# Stepwise mutation of a nanobody against the toxin ParE1

Target, the toxin ParE1 from Caulobacter: MKPYRLSRRAKADLDDIWTYSEQRWGVEQAADYARELQATIEMIAEHPGMGQPDENLRAGYRRCASGSHVVFYRVGVRVEIIRVLHQSMNARAHLG

Starting nanobody (VHH), numbered sequentially along the chain: EVQLVESGGGLVQAGGSLRLSCVASGITSSLKYMAWYRQPPGNERDWVATIMNSYSHYADSVKGRFTVSRDNAKNTLYLQMNSLEPEDTATYYCWDHNRRIWGQGTLVTVSS

The two are predicted to dock like this:
Amino acid sequence: MKPYRLSRRAKADLDDIWTYSEQRWGVEQAADYARELQATIEMIAEHPGMGQPDENLRAGYRRCASGSHVVFYRVGVRVEIIRVLHQSMNARAHLG
Amino acid sequence: EVQLVESGGGLVQAGGSLRLSCVASGITSSLKYMAWYRQPPGNERDWVATIMNSYSHYADSVKGRFTVSRDNAKNTLYLQMNSLEPEDTATYYCWDHNRRIWGQGTLVTVSS
Repeated sequence: MKPYRLSRRAKADLDDIWTYSEQRWGVEQAADYARELQATIEMIAEHPGMGQPDENLRAGYRRCASGSHVVFYRVGVRVEIIRVLHQSMNARAHLG
Repeated sequence: EVQLVESGGGLVQAGGSLRLSCVASGITSSLKYMAWYRQPPGNERDWVATIMNSYSHYADSVKGRFTVSRDNAKNTLYLQMNSLEPEDTATYYCWDHNRRIWGQGTLVTVSS
């Protein structure tokens, strides 16, 4: 592990994305989507500058798109993945 | 056995363009998650651009000027660099995320 940490909420987000994607598109497409999302998270951990600063949302936060979702993270001792939200969601409302 | 070889670097005047290539050899499956990095003289390697299956990401310093693309029929990753500035001078490396390998680099020098 351990170039990054998933918050408890981010882990739940990923579980929900899987369930939704499997129901909508089936297991093969859901797996492809999940692999790309996982690769995005891993690449963020390797180079945290890959995403964009999102200081208007919260100081120190960054965001990086992956498909129809946005990965929200911060950089500390190591990268912490805070949330993974659908691009249509209001990030301010869900980061409380 | 798998190797990435960059090419297309050289000397160019500010405002000019270059197209870098990164050819993968020895692979048994297509290229997927790839990236370009650059190392300016005397500095650390910085991220430039990433290409995924359905989208790409760019460092702020290169947005609108650089375009990453991939041709899986040729096992080749490209970086089109336009409106080059002296600050773009660096050795450019490609990175294959799934295979965790670097290319050997190609030098780009942008003169004023």

All structures and outcomes below are predictions from a structural model, plausible but not verified by measurement.

## 1. S54A

The starting nanobody is the first template, the running best against which each step is compared. S54A changes a CDR2 serine whose backbone hydrogen-bonds to target E36. The variant scores far below the template and cannot be placed reliably on the target. Alanine keeps the same backbone, so that contact does not explain the loss.

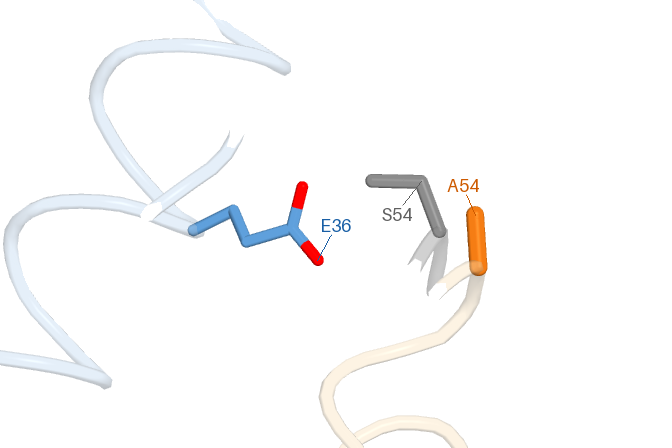
S54A laid onto the template's pose near target E36, with the old side chain gray, the new one orange and target residues blue. These views use one predicted model apiece and draw its polar contacts as dashes; only those that persist from model to model count as bonds in the text.

## 2. Y55I and H97S

Binder Y55, in CDR2, lies against target E36, A65, S66 and G67 and hydrogen-bonds to T40 and S66. Binder H97, in CDR3, hydrogen-bonds to target E42 and touches M43. With Y55I and H97S together, predicted affinity is much lower. No dependable complex emerges. Isoleucine has no polar group and serine has a short reach, so either could be responsible.

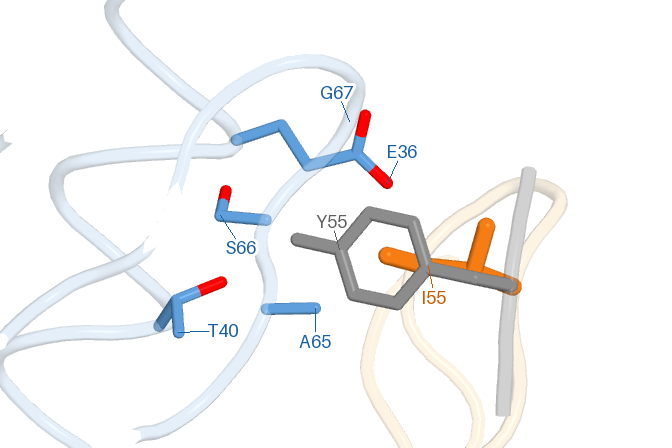
Y55I laid onto the template's pose, with target E36, T40, A65, S66 and G67.

## 3. S54P and R100Q

S54P returns to the serine beside target E36, while R100Q replaces a CDR3 arginine that forms salt bridges with target E42 and E46. The pair ranks far worse, and its position on the target is uncertain. Proline lacks a backbone NH and glutamine lacks a charge, but their effects cannot be separated here.

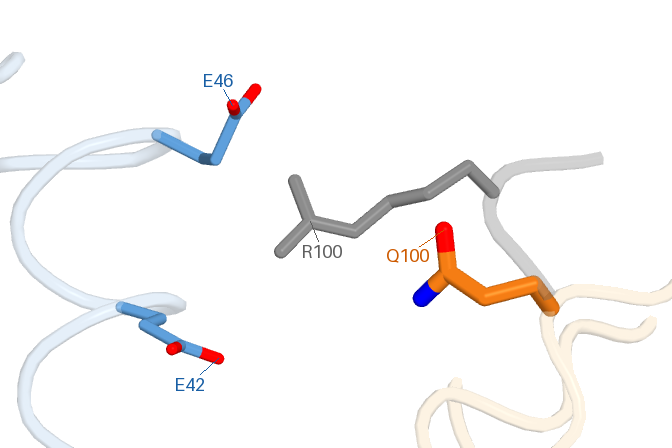
R100Q with target E42 and E46.

## 4. M52T

Binder M52, in CDR2, rests against E36, A39, T40 and M43 on the target helix. The modelled interaction gets stronger with M52T, and this variant becomes the template.

T52 touches only E36, but also hydrogen-bonds to it. Binder S54 gains hydrogen bonds to target E36 and the G67 backbone, and binder Y33 reaches target R35, while contacts with target G49 and C64 lapse. A small hydroxyl-bearing residue probably suits the glutamate better and lets the loop settle around it.

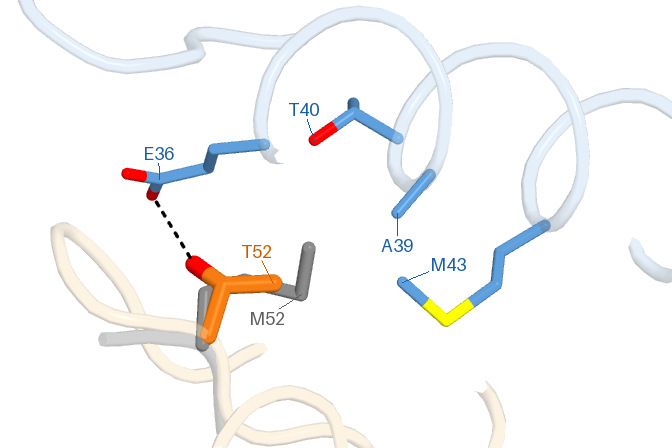
M52T with target E36, A39, T40 and M43.

## 5. T50Q and H57K

Both mutations lie in CDR2, where T50 touches target M43 and M50, and H57 touches target M50. The double mutant is predicted to bind far worse.

Q50 still meets both methionines, while K57 leaves M50 for target C64 and the A65 backbone. Some contacts form elsewhere, but binder Y33 and S54 lose hydrogen bonds to the backbones of target E36 and G67, respectively. Long polar side chains may fit this greasy patch poorly, though neither mutation is tested alone.

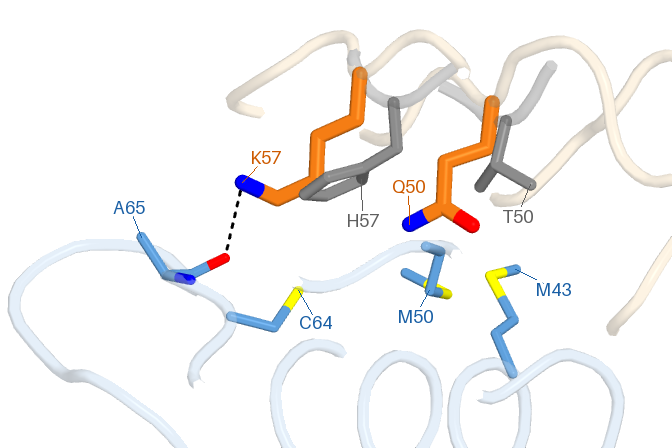
T50Q and H57K with target M43, M50, C64 and A65.

## 6. S29A

Binder S29, in CDR1, has no lasting contact with the target. S29A scores about level with the template and is not kept. The alanine also stays clear of the target, and a new hydrogen bond from binder N98 to target R35 brings no evident benefit.

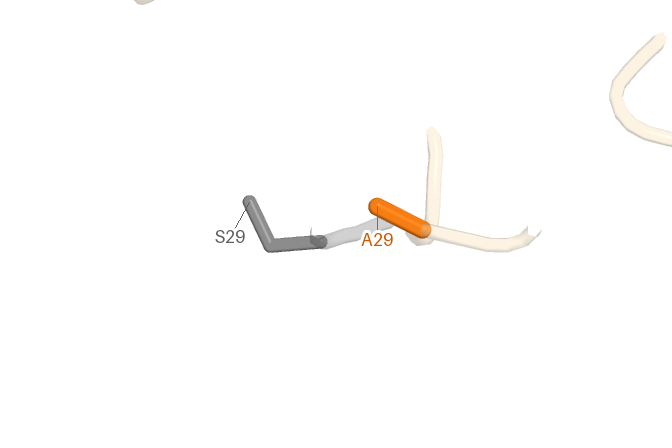
S29A, with no target residue close enough to draw.

## 7. Y33S

Binder Y33, in CDR1, covers target R35, E36 and A39 and hydrogen-bonds to the E36 backbone. Predicted affinity is lower with Y33S.

The serine hydrogen-bonds to E36 but gives up the ring's packing, and binder S54 loses its bond to target G67. Leaving the nonpolar A39 uncovered may cost more than the polar contacts return.

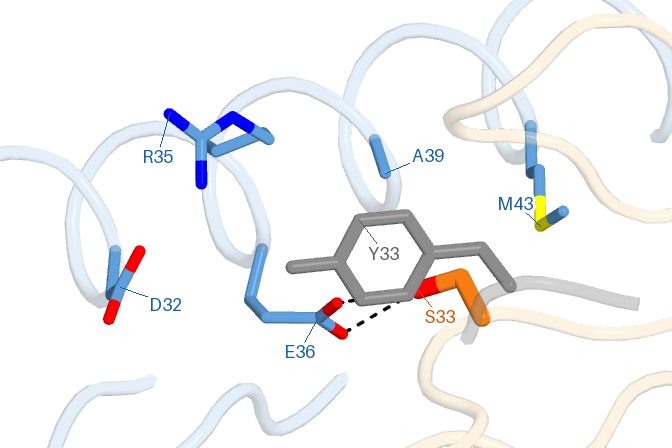
Y33S with target D32, R35, E36, A39 and M43.

## 8. Y55L

In the current template, binder Y55 sits along target A65, S66 and G67 and hydrogen-bonds to the G67 backbone. Y55L ranks worse.

Leucine keeps A65 and S66 but cannot make the hydrogen bond. The backbones of binder N53 and S54 also lose their bonds to target E36, although N53 forms a different one. Nonpolar contact alone seems insufficient here.

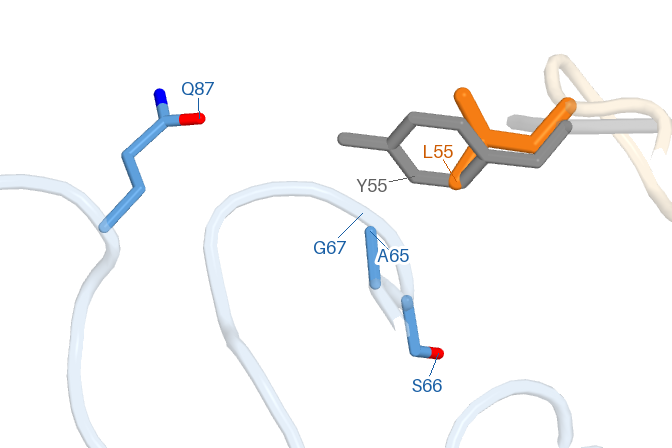
Y55L with target A65, S66, G67 and Q87.

## 9. Y55F

Y55F removes only the hydroxyl from the tyrosine that bonds to the backbone of target G67. The variant scores far below the template, and the model finds no convincing placement for it. This points to the polar group, more than the ring, as the useful feature.

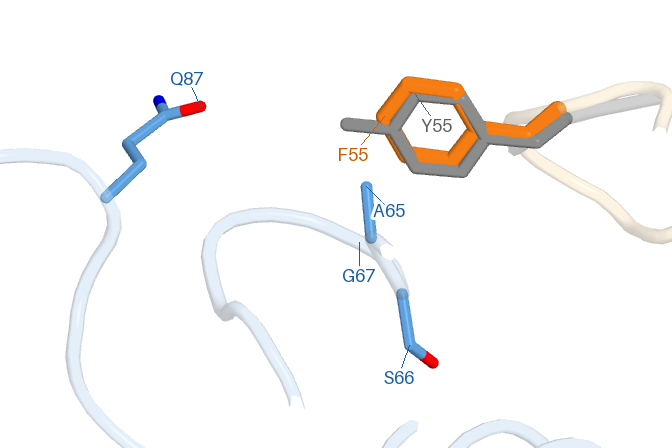
Y55F with target A65, S66, G67 and Q87.

## 10. N98D

Binder N98, in CDR3, makes no persistent contact with the target. The N98D variant is predicted to bind better and takes over as the template.

D98 forms a salt bridge with target R35. Aspartate is nearly the same shape as asparagine, so the added negative charge is the likely source of the gain.

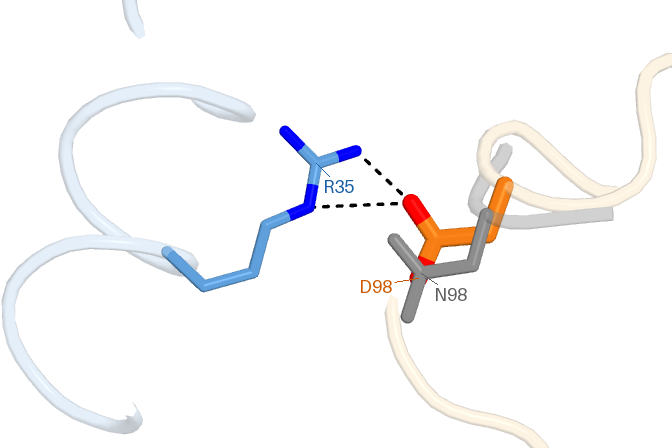
N98D with target R35.

## 11. Y55N

Y55N puts a small amide in place of the ring that lies along target A65 to G67 and bonds to the G67 backbone. The variant ranks better, and the mutation is carried forward.

N55 keeps the A65 contact and the G67 hydrogen bond. Binder H57 gains a bond to the target A65 backbone, while binder S54 loses its own to G67. Asparagine appears to supply the polar group missing from leucine and phenylalanine, and its small size may let H57 approach the target strand.

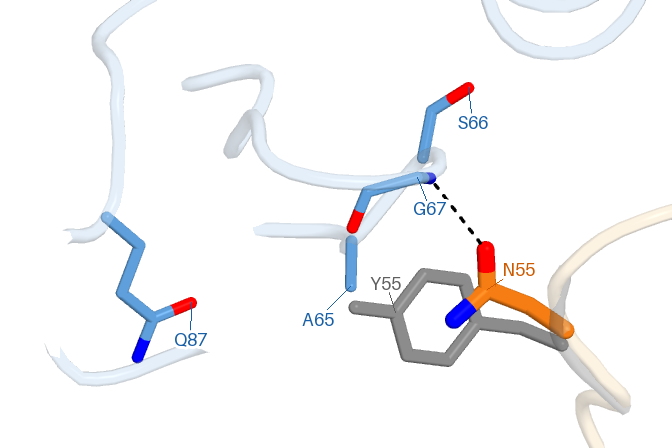
Y55N with target A65, S66, G67 and Q87.

## 12. N55K

Binder N55 touches target A65 and hydrogen-bonds to the G67 backbone. With N55K, the modelled interaction gets weaker.

Lysine lies against A65 and S66 without bonding to G67. Binder S54 regains its G67 bond, but binder H57 loses the one to A65. Polarity alone is apparently not enough, and the group must be placed to meet the target backbone.

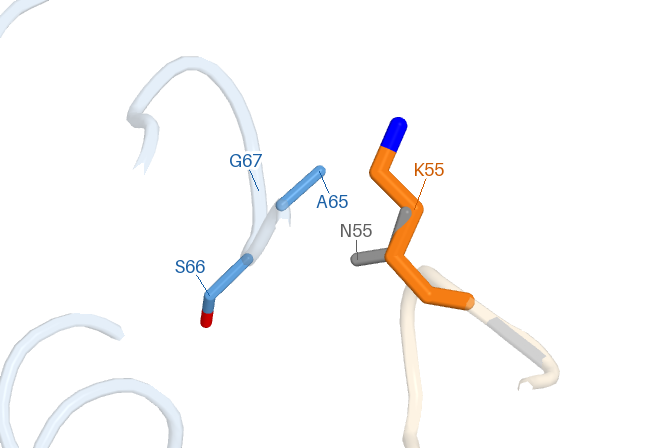
N55K with target A65, S66 and G67.

## 13. T28G

Binder T28, in CDR1, does not steadily touch the target. T28G leaves predicted affinity essentially unchanged, and the template stands. Glycine makes no lasting contact either, consistent with this part of the loop lying outside the interface.

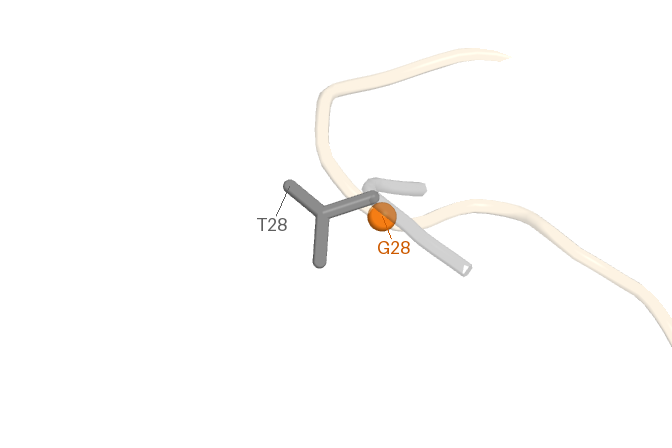
T28G, with no target residue near enough to show.

## 14. Y33T and T50V

In this template, binder Y33 touches target R35, E36 and A39, and binder T50 touches target M43. Y33T with T50V scores above the template and replaces it.

T33 retains A39, which serine did not, and V50 reaches both target M43 and M50. Binder K32 gains a salt bridge with target D32 and framework W47 meets target M43, while binder R100 loses its bridge to target E46. Valine plausibly suits the methionines by trading a hydroxyl for a methyl, and removing the ring may let CDR1 move closer. Neither mutation can be credited alone.

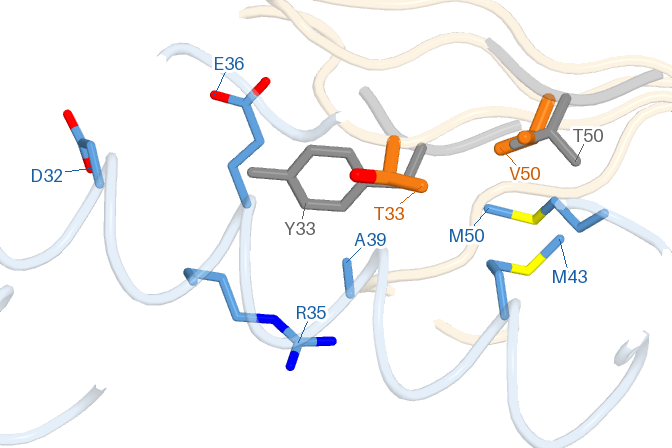
Y33T and T50V with target D32, R35, E36, A39, M43 and M50.

## 15. T52H

Binder T52 touches target E36 and hydrogen-bonds to it. Predicted affinity is far lower with T52H, and no trustworthy binding arrangement results. The rigid ring probably crowds a space that accepts flexible methionine and is better served by compact threonine.

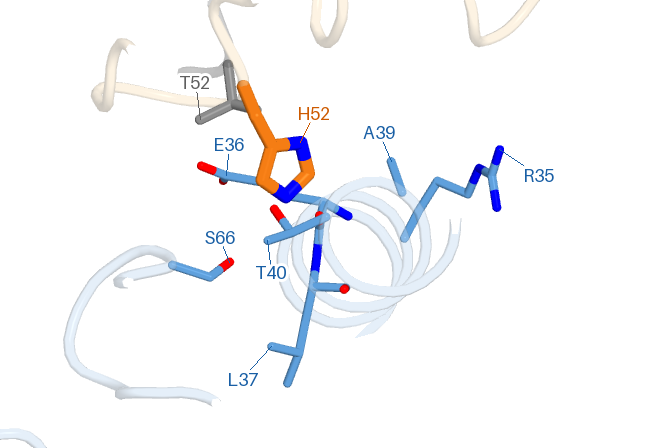
T52H laid onto the template's pose, with target R35, E36, L37, A39, T40 and S66.

## 16. S54N

Binder S54 now hydrogen-bonds to target E36 through both backbone and side chain. S54N ranks about the same and is not adopted.

Asparagine preserves both bonds and adds contact with E36 and G67, to no clear advantage. Set beside the alanine result, this suggests that the position needs a small hydrogen-bonding side chain.

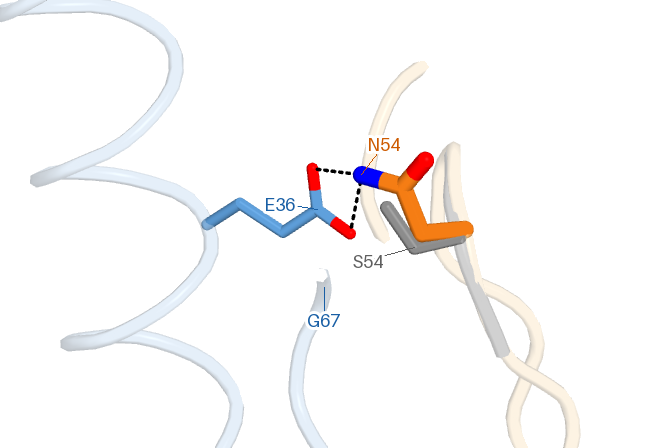
S54N with target E36 and G67.

## The final design

The best design is the template from step 14, carrying Y33T, T50V, M52T, Y55N and N98D. It is predicted to bind far better than the starting nanobody, and its interface is modelled with confidence.

Final sequence: EVQLVESGGGLVQAGGSLRLSCVASGITSSLKTMAWYRQPPGNERDWVAVITNSNSHYADSVKGRFTVSRDNAKNTLYLQMNSLEPEDTATYYCWDHDRRIWGQGTLVTVSS

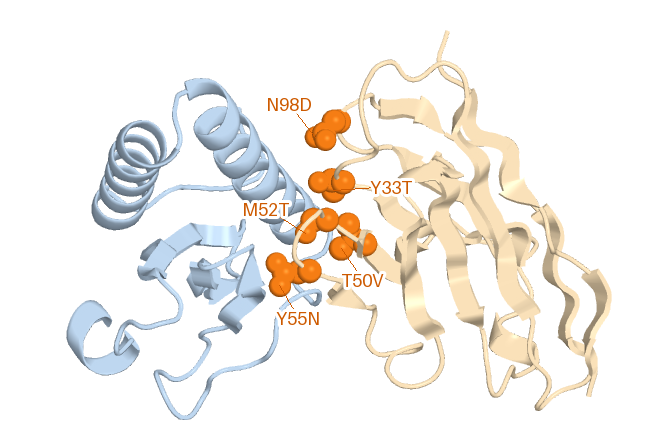
The final complex, with the target pale blue, the binder pale orange and side chains that differ from the start as orange spheres.

## What the predictions favor against ParE1

Around target E36 and the neighbouring G67 loop, the predictions favor compact hydrogen-bonding residues in CDR2. Threonine suits binder position 52, and serine or asparagine suits 54. Asparagine at 55 bonds to the target G67 backbone, while binder H57 bonds to that of A65.

Target A39, M43 and M50 offer nonpolar surface, covered by binder T33, V50 and W47, with framework Y37 bonding to target H47. Complementary charges line the helix: binder K32 pairs with target D32, D98 with R35, and R100 with E42, which also bonds to binder H97. Of these pairs, only the D98 bridge is tested in isolation, and binder R100 remains close to the like-charged target R35.

The predictions disfavor serine at binder position 33, histidine at 52, alanine at 54, and leucine, phenylalanine or lysine at 55. The combinations Y55I with H97S, S54P with R100Q, and T50Q with H57K are also best avoided. The mutations tried at binder positions 28 and 29 make little difference.